# Fitting a minibinder to a basic, polar site on a Mu-like phage E16 protein

A surface rich in lysine, arginine and asparagine is awkward to bind. Its side chains are flexible and well hydrated, so a partner must replace the water it displaces while finding what little nonpolar surface there is. That was the problem posed by this site on the Mu-like phage E16 protein from Pasteurellaceae. Nothing here was measured: every structure and every effect on binding is a prediction.

Target sequence: MQNENYRKNLIAKVHIGKSQLKMDEETYRTFLMNAVNKTSCKAMTNAELNQVLDLMAQRGAKVRSNFWGNRPSPAKAKKPYLAKITALLAKHNLTPQYADTIGKKAFGIEFIDWLAVWQLKKVIQMLSVYDNKKK

Starting binder, 93 residues: MDEEELEDLFSNLNKKQLKEAIKASKEYIETGKPPKSGIGKIIAKILEEYLKTTDKKSAYIFINSLLIEELKDRGLEELAKKAKKDNNKYLDD

Backbone model:
Amino acid sequence: MQNENYRKNLIAKVHIGKSQLKMDEETYRTFLMNAVNKTSCKAMTNAELNQVLDLMAQRGAKVRSNFWGNRPSPAKAKKPYLAKITALLAKHNLTPQYADTIGKKAFGIEFIDWLAVWQLKKVIQMLSVYDNKKK
Amino acid sequence: MDEEELEDLFSNLNKKQLKEAIKASKEYIETGKPPKSGIGKIIAKILEEYLKTTDKKSAYIFINSLLIEELKDRGLEELAKKAKKDNNKYLDD
Repeated sequence: MQNENYRKNLIAKVHIGKSQLKMDEETYRTFLMNAVNKTSCKAMTNAELNQVLDLMAQRGAKVRSNFWGNRPSPAKAKKPYLAKITALLAKHNLTPQYADTIGKKAFGIEFIDWLAVWQLKKVIQMLSVYDNKKK
Repeated sequence: MDEEELEDLFSNLNKKQLKEAIKASKEYIETGKPPKSGIGKIIAKILEEYLKTTDKKSAYIFINSLLIEELKDRGLEELAKKAKKDNNKYLDD
């Protein structure tokens, strides 16, 4: 459930990320415009706020999007695979639960972040087949 | 201290310390007066650092949300709900 507190947390994290990246106001507004074609968090959807957080994290900010919810940070070896899964899910407006369902059906493991690297690779293969069919 | 380091810190606190941290974050934001000792002093120092570059509302919501999520992770749903209600009351005023 995404409510007012969820949204407030996202906006708070964007402001933290701005600070961590040492953006002045002009840089920040340009960054937001380039990211989601908006100059203010108040105009953004939750999906857009999470996208801004992902982009800030890619630039070195130490805040995370809430896309995966309150899941632990993955092991270093798993990070590139989870990033690919995230991109595929987001491209098709699929939820973290969709990825969990794939992993559970394939391996009997409840959550995608519990999968080993070889299992994450299989999930990417499955999502890539889905991606190709939806072109 | 970043989000991951804060999550690690909070994961190592016992229930009493988590309640102390939530109380301290609210009191520090409202009064500016840091506790003298314990986890409350650490929370106040963390908030003070964020307040150097970030607005009061954002810094509080960020720290308090991590504490609330730790409570939820432990299955302490009533404490999490109570802390969430206190968070909302602060922001409405």

Each step altered the parent sequence, meaning the best design up to that point, and was judged against it.

## Around the target's first helix

Step 1 was I61R, in the binder's fourth helix, where Ile61 lay against target Lys8 and Ala12. Introduced into the parent sequence, it produced a predicted loss in binding. The variant could not be placed reliably, but a positive charge beside Lys8 was probably a poor exchange for a compact hydrocarbon.

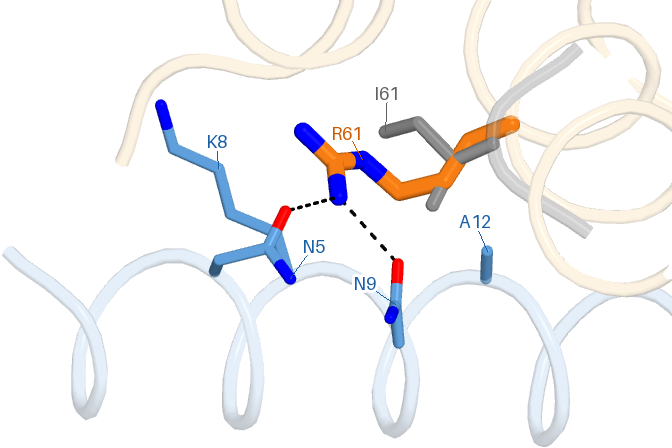
I61R near target Asn5, Lys8, Asn9 and Ala12, with the old side chain gray, the new one orange and target residues blue. Throughout, dashed lines are the polar contacts of just the one model drawn; only those that persist from model to model count as bonds in the text.

Step 2 paired D73F with N88D. Binder Asp73, in helix 4, grazed target Asn70, and Asn88, in helix 5, grazed target Asn5. The computed verdict was that binding worsened. No dependable complex emerged, and such marginal contacts cannot tell us which substitution was responsible.

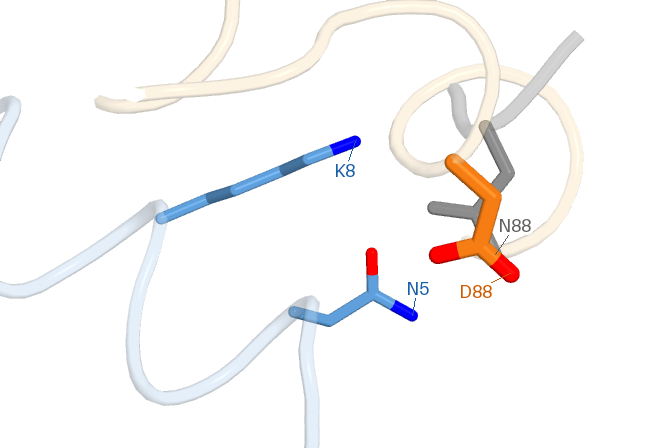
N88D near target Asn5 and Lys8, with variant and parent superposed.

In step 3, D55N changed a binder loop residue at the very edge of target His15. The prediction made it a likely setback. The binding geometry became uncertain; losing a negative charge near a basic target may have mattered, though the faint contact explains little.

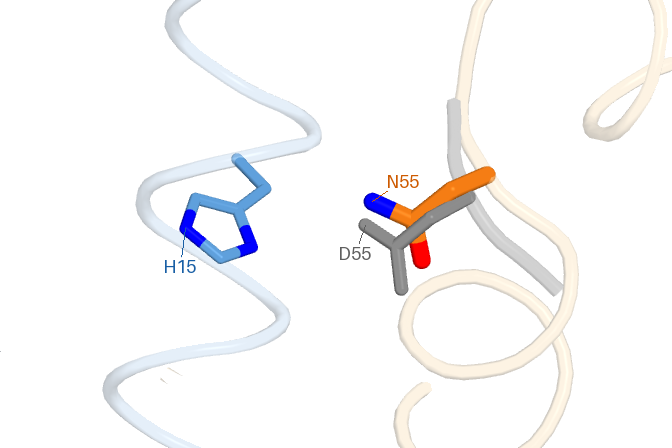
D55N beside target His15.

## Binder helix 1 and the Ile16 patch

Step 4 combined E3D with D92G. Glu3, in the binder's first helix, formed a salt bridge with target Lys13, rested on Val63 and hydrogen-bonded to the backbone at Lys62 and Arg64; the binder's loop residue Asp92 only brushed Lys8. When binding was modelled, the pair hurt it, and the placement was unreliable. Aspartate may have been too short to reach Glu3's partners, but D92G also removed a charge and loosened the backbone.

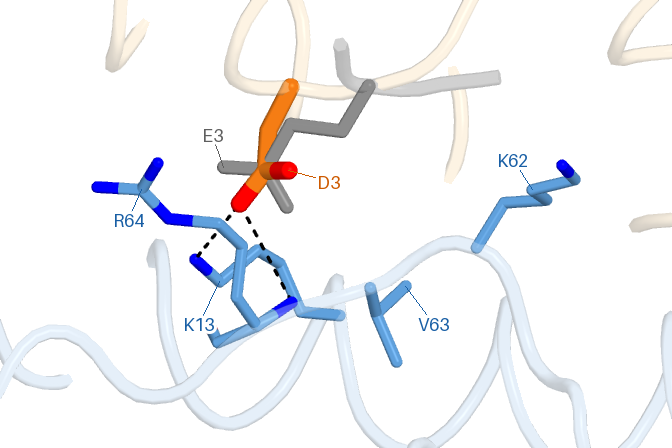
E3D with target Lys13, Lys62, Val63 and Arg64.

Step 5, T54S, took a methyl group from a binder loop residue that leaned on target Ile16. In the parent sequence this produced a computed loss in binding. With no trustworthy model of the complex, I can only infer that the methyl helped cover Ile16.

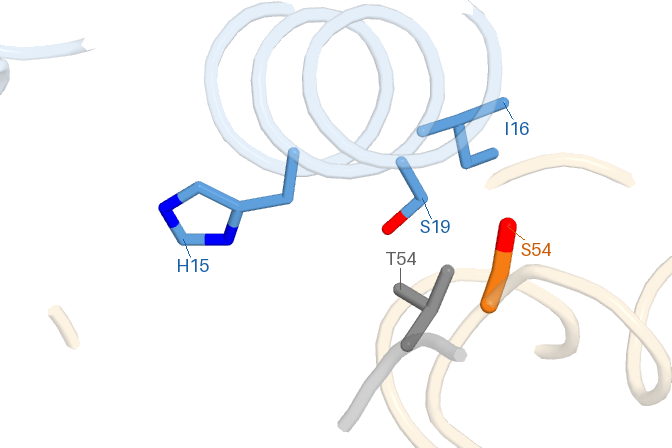
T54S near target His15, Ile16 and Ser19.

Step 6, E3K, reversed the charge of the binder residue paired with target Lys13. The predicted verdict was much worse binding. No arrangement was convincing, as one might expect with a lysine set between target Lys13 and Arg64.

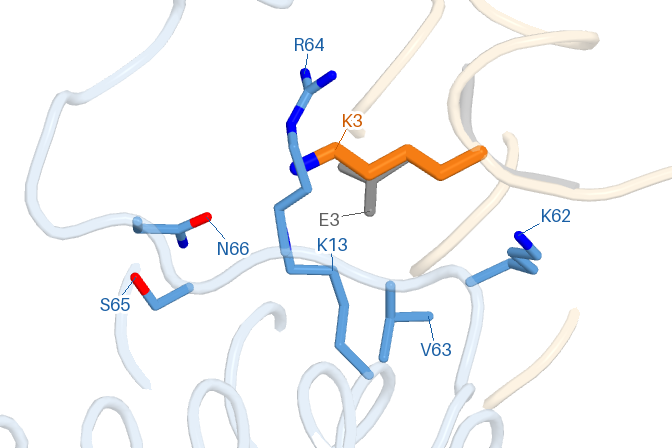
E3K near target Lys13 and Lys62 through Asn66, with variant and parent superposed.

Step 7 joined Y50F to K72M. Tyr50, in binder helix 3, sat against target Ile16, while Lys72, in helix 4, had no lasting contact. By prediction, this was likely a setback. The complex was poorly defined, and the loss of the hydroxyl cannot be separated from the loss of the charge.

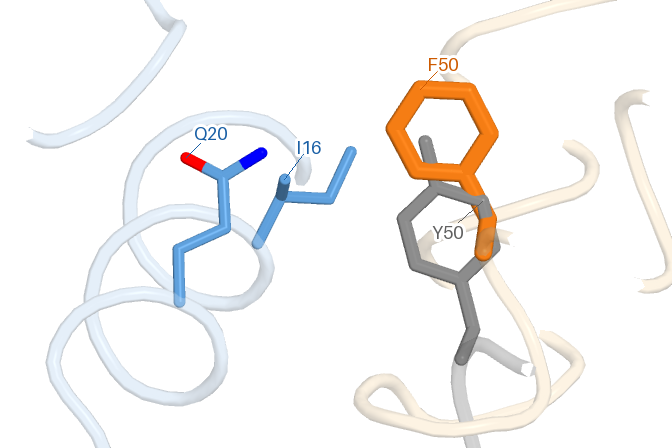
Y50F near target Ile16 and Gln20.

## The target's N-terminus and the Arg64 loop

Step 8 was K84F, in binder helix 5, where the lysine rested on target Asn5. Binding was computed for the variant, and the substitution helped. Phe84 spread over target Met1, Glu4 and Asn5, and the binder shifted. Its Ser65 gained hydrogen bonds to Asn5 and Asn9, and its Glu3 settled against Arg64 while losing the bond to that residue's backbone. Contacts from binder Asp2 to Lys62 and Ser58 to Ala12 also went. The ring probably offered a broader, firmer surface than a mobile lysine. K84F was carried forward.

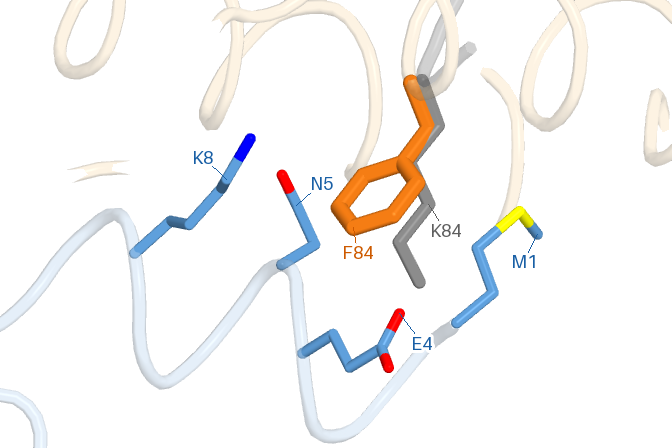
K84F with target Met1, Glu4 and Asn5, plus Lys8, with parent and variant superposed.

Step 9, E4D, shortened the binder's own Glu4, a helix 1 residue that skimmed target Arg64 and Ser73. Introduced into the new parent sequence, it produced a predicted gain in binding. Asp4 lay against Arg64 and made a salt bridge with it. The charge was unchanged, so the shorter side chain presumably just held it in a better place. E4D was kept.

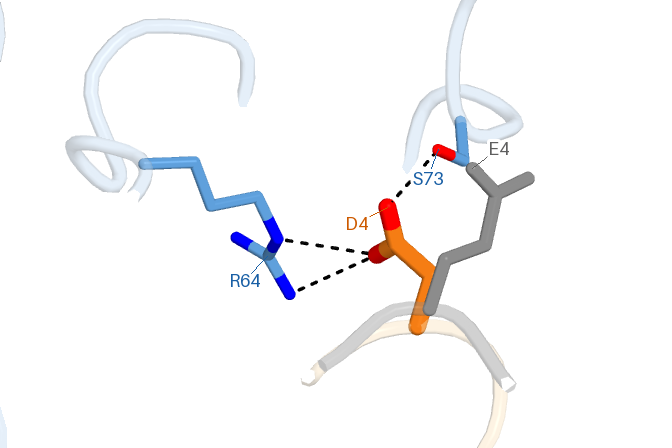
E4D near target Arg64 and Ser73.

## The faces of binder helices 4 and 5

In step 10, F62I replaced a helix 4 ring that covered target Lys13 and Ile16. In the modelled verdict, binding worsened sharply. The binder no longer had a well-defined position. Isoleucine is hydrophobic too, but it probably could not span both the lysine's hydrocarbon stem and Ile16.

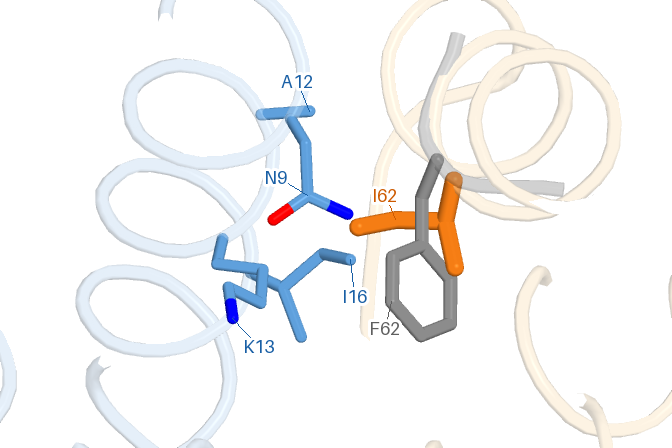
F62I near target Asn9, Ala12, Lys13 and Ile16, with variant and parent superposed.

Step 11 made S65T and K72T, both in helix 4. Binder Ser65 hydrogen-bonded to target Asn5 through a backbone contact and to Asn9, which it also lay against; Lys72 by now rested on Met1 and Gln2. The prediction pointed to a major setback, with no credible complex. Threonine's methyl may have crowded Asn9, position 72 may have lost its reach, or two β-branched residues may have strained the helix.

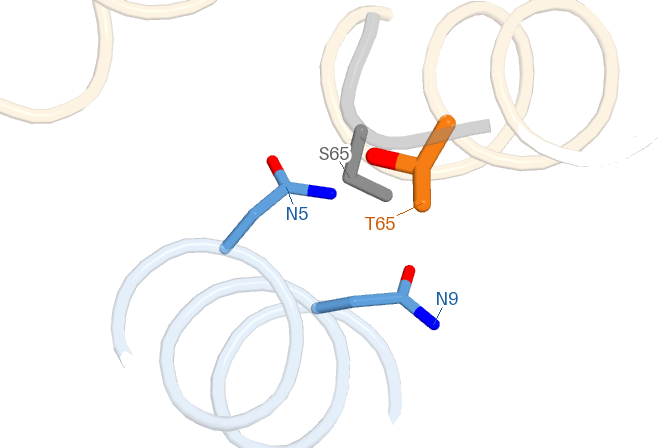
S65T beside target Asn5 and Asn9.

Step 12 combined E77Y and F84M in helix 5. Binder Glu77 just reached target Met1, whereas Phe84 covered Met1, Glu4, Asn5 and Lys8. Modelling showed that the pair hurt binding badly. Tyr77 found no stable partner, and Met84 only grazed Asn5. The binder moved, gaining contacts that included an Asp8 salt bridge to target Lys76, but its Ser65 lost the bond to Asn5 and its Ile68 left that residue too. Losing the ring is a plausible cause, consistent with step 8, although E77Y may have contributed.

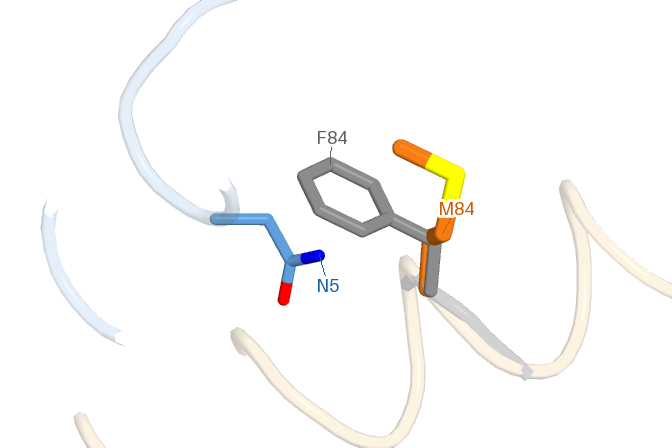
F84M beside target Asn5, with parent and variant superposed.

Step 13 made S65A and E69K in helix 4. Binder Ser65 still held target Asn5 and Asn9, and Glu69 lay at the fringe of Asn5. Together the substitutions produced a predicted loss in binding. Ala65 kept the backbone bond and the packing but lost the hydrogen bond to Asn9, while Lys69 remained peripheral. Either the missing hydroxyl or the added positive charge could account for it.

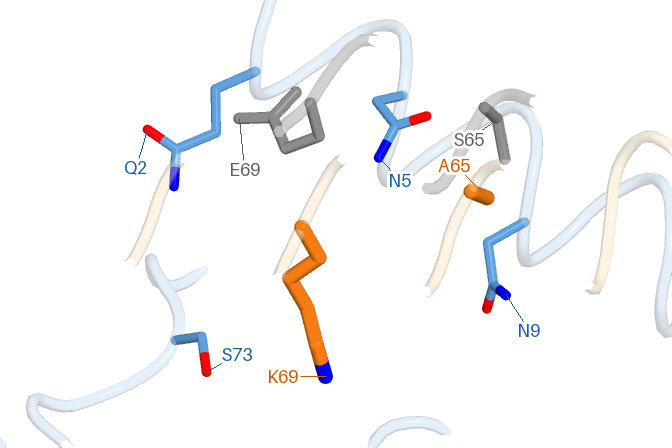
S65A and E69K near target Gln2, Asn5, Asn9 and Ser73.

Step 14 made I61V and R74Q, again in helix 4. Binder Ile61 lay against target Lys8 and Ala12, and Arg74 had no consistent contact. The computed verdict was that binding improved. Val61 touched only Ala12, and Gln74 stayed clear of the target. Binder Phe84 also let go of Lys8, but new hydrogen bonds linked binder Glu3 to Asn9, Glu69 to Asn5 and, through a backbone contact, Tyr90 to Lys8. The smaller valine may have allowed a closer fit, or removing an arginine may have eased repulsion. Neither was tested alone, and both were carried forward.

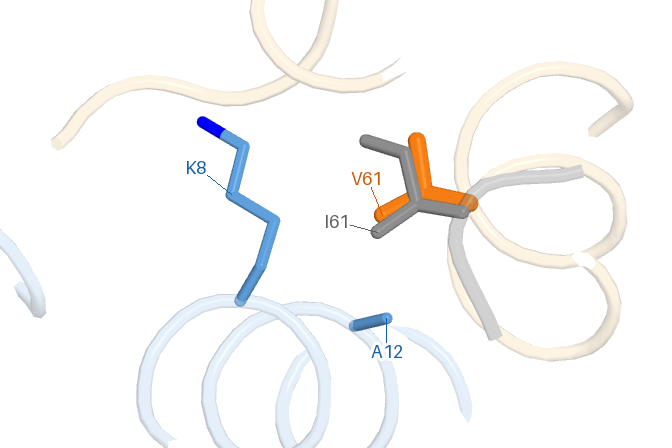
I61V beside target Lys8 and Ala12.

## The two ends of the binder

Step 15 paired E3Q with L91A. Binder Glu3 now bridged target Lys13 and Arg64 and hydrogen-bonded to Asn9. Leu91, in the C-terminal loop, covered Ala12 and His15 and made a backbone hydrogen bond with Lys8. The models made this likely a severe setback. Gln3 had no salt bridges, only packing on Arg64 and backbone bonds at Lys62 and Arg64, while Ala91 touched Lys8 alone. Binder Ser65 lost both hydrogen bonds, and new contacts from Thr53 to Ser19 and Ser58 to His15 evidently did not compensate. Lost charge and lost hydrophobic cover could each have contributed.

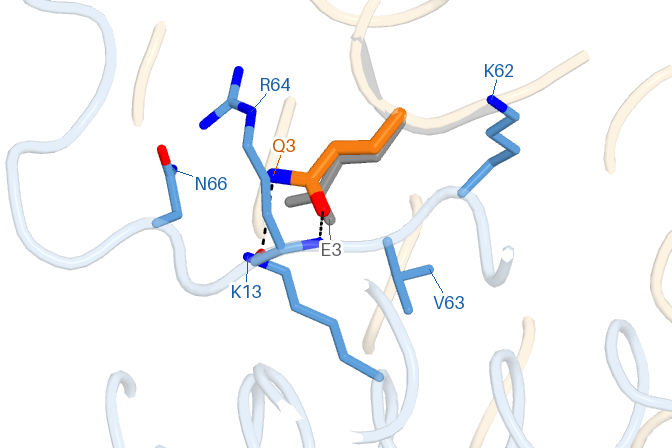
E3Q near target Lys13, Lys62, Val63, Arg64 and Asn66, with parent and variant superposed.

Step 16 combined E3Q with D4E, altering the binder's Glu3, which bridged target Lys13 and Arg64, and its Asp4, which bridged Arg64. When binding was computed, the pair hurt it greatly. Gln3 retained a hydrogen bond and packing with Lys13, Glu4 scarcely reached Arg64, and binder Thr54 gained a hydrogen bond to Ser19. The loss of all three salt bridges seems the likeliest reason, though the blame cannot be divided.

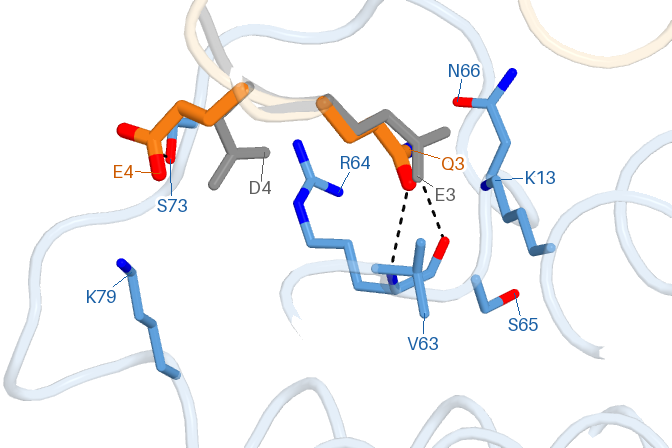
E3Q and D4E near target Lys13, Arg64 and Ser73, with parent and variant superposed.

## What this target wants

The best design came from step 14 and carried E4D, I61V, R74Q and K84F. It was predicted to bind far better than the starting binder, with a confidently modelled interface.

Its sequence: MDEDELEDLFSNLNKKQLKEAIKASKEYIETGKPPKSGIGKIIAKILEEYLKTTDKKSAYVFINSLLIEELKDQGLEELAKKAFKDNNKYLDD

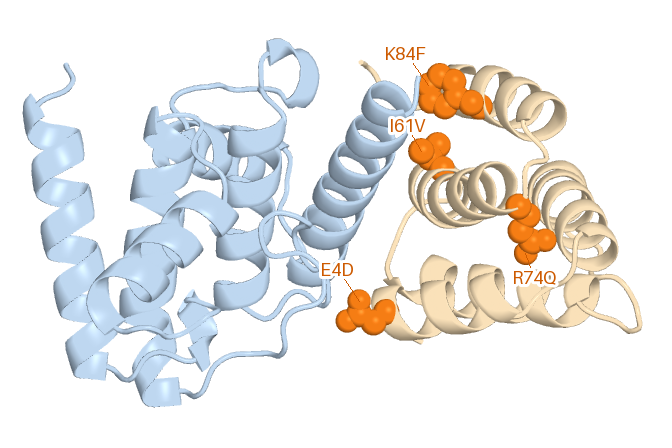
The whole final complex, with the target pale blue, the binder pale orange and side chains that differ from the start as orange spheres.

The predictions favored well-placed acids on binder helix 1: Glu3 between target Lys13 and Arg64, and the shorter Asp4 alongside Glu7 on Arg64. They also favored aromatic rings, with Phe62 across target Lys13 and Ile16 and Phe84 over Glu4 and Asn5. Binder Thr54 added cover on Ile16, Val61 on Ala12 and Leu91 on Ala12 and His15.

The target's polar groups were met by binder Ser65 at Asn5 and Asn9, Glu69 and Ile68 at Asn5, and Asn88 and backbone bonds from Tyr90 and Leu91 at Lys8. The support for most of these, as for Val61 and Leu91, rests on modelled contacts or paired substitutions.

The predictions argued against positive charge at binder positions 3 and 61, isoleucine at 62, serine at 54 and neutralizing Asp55. Similar chemistry was no guarantee: against this site, the length and shape of a side chain appeared to matter alongside its charge.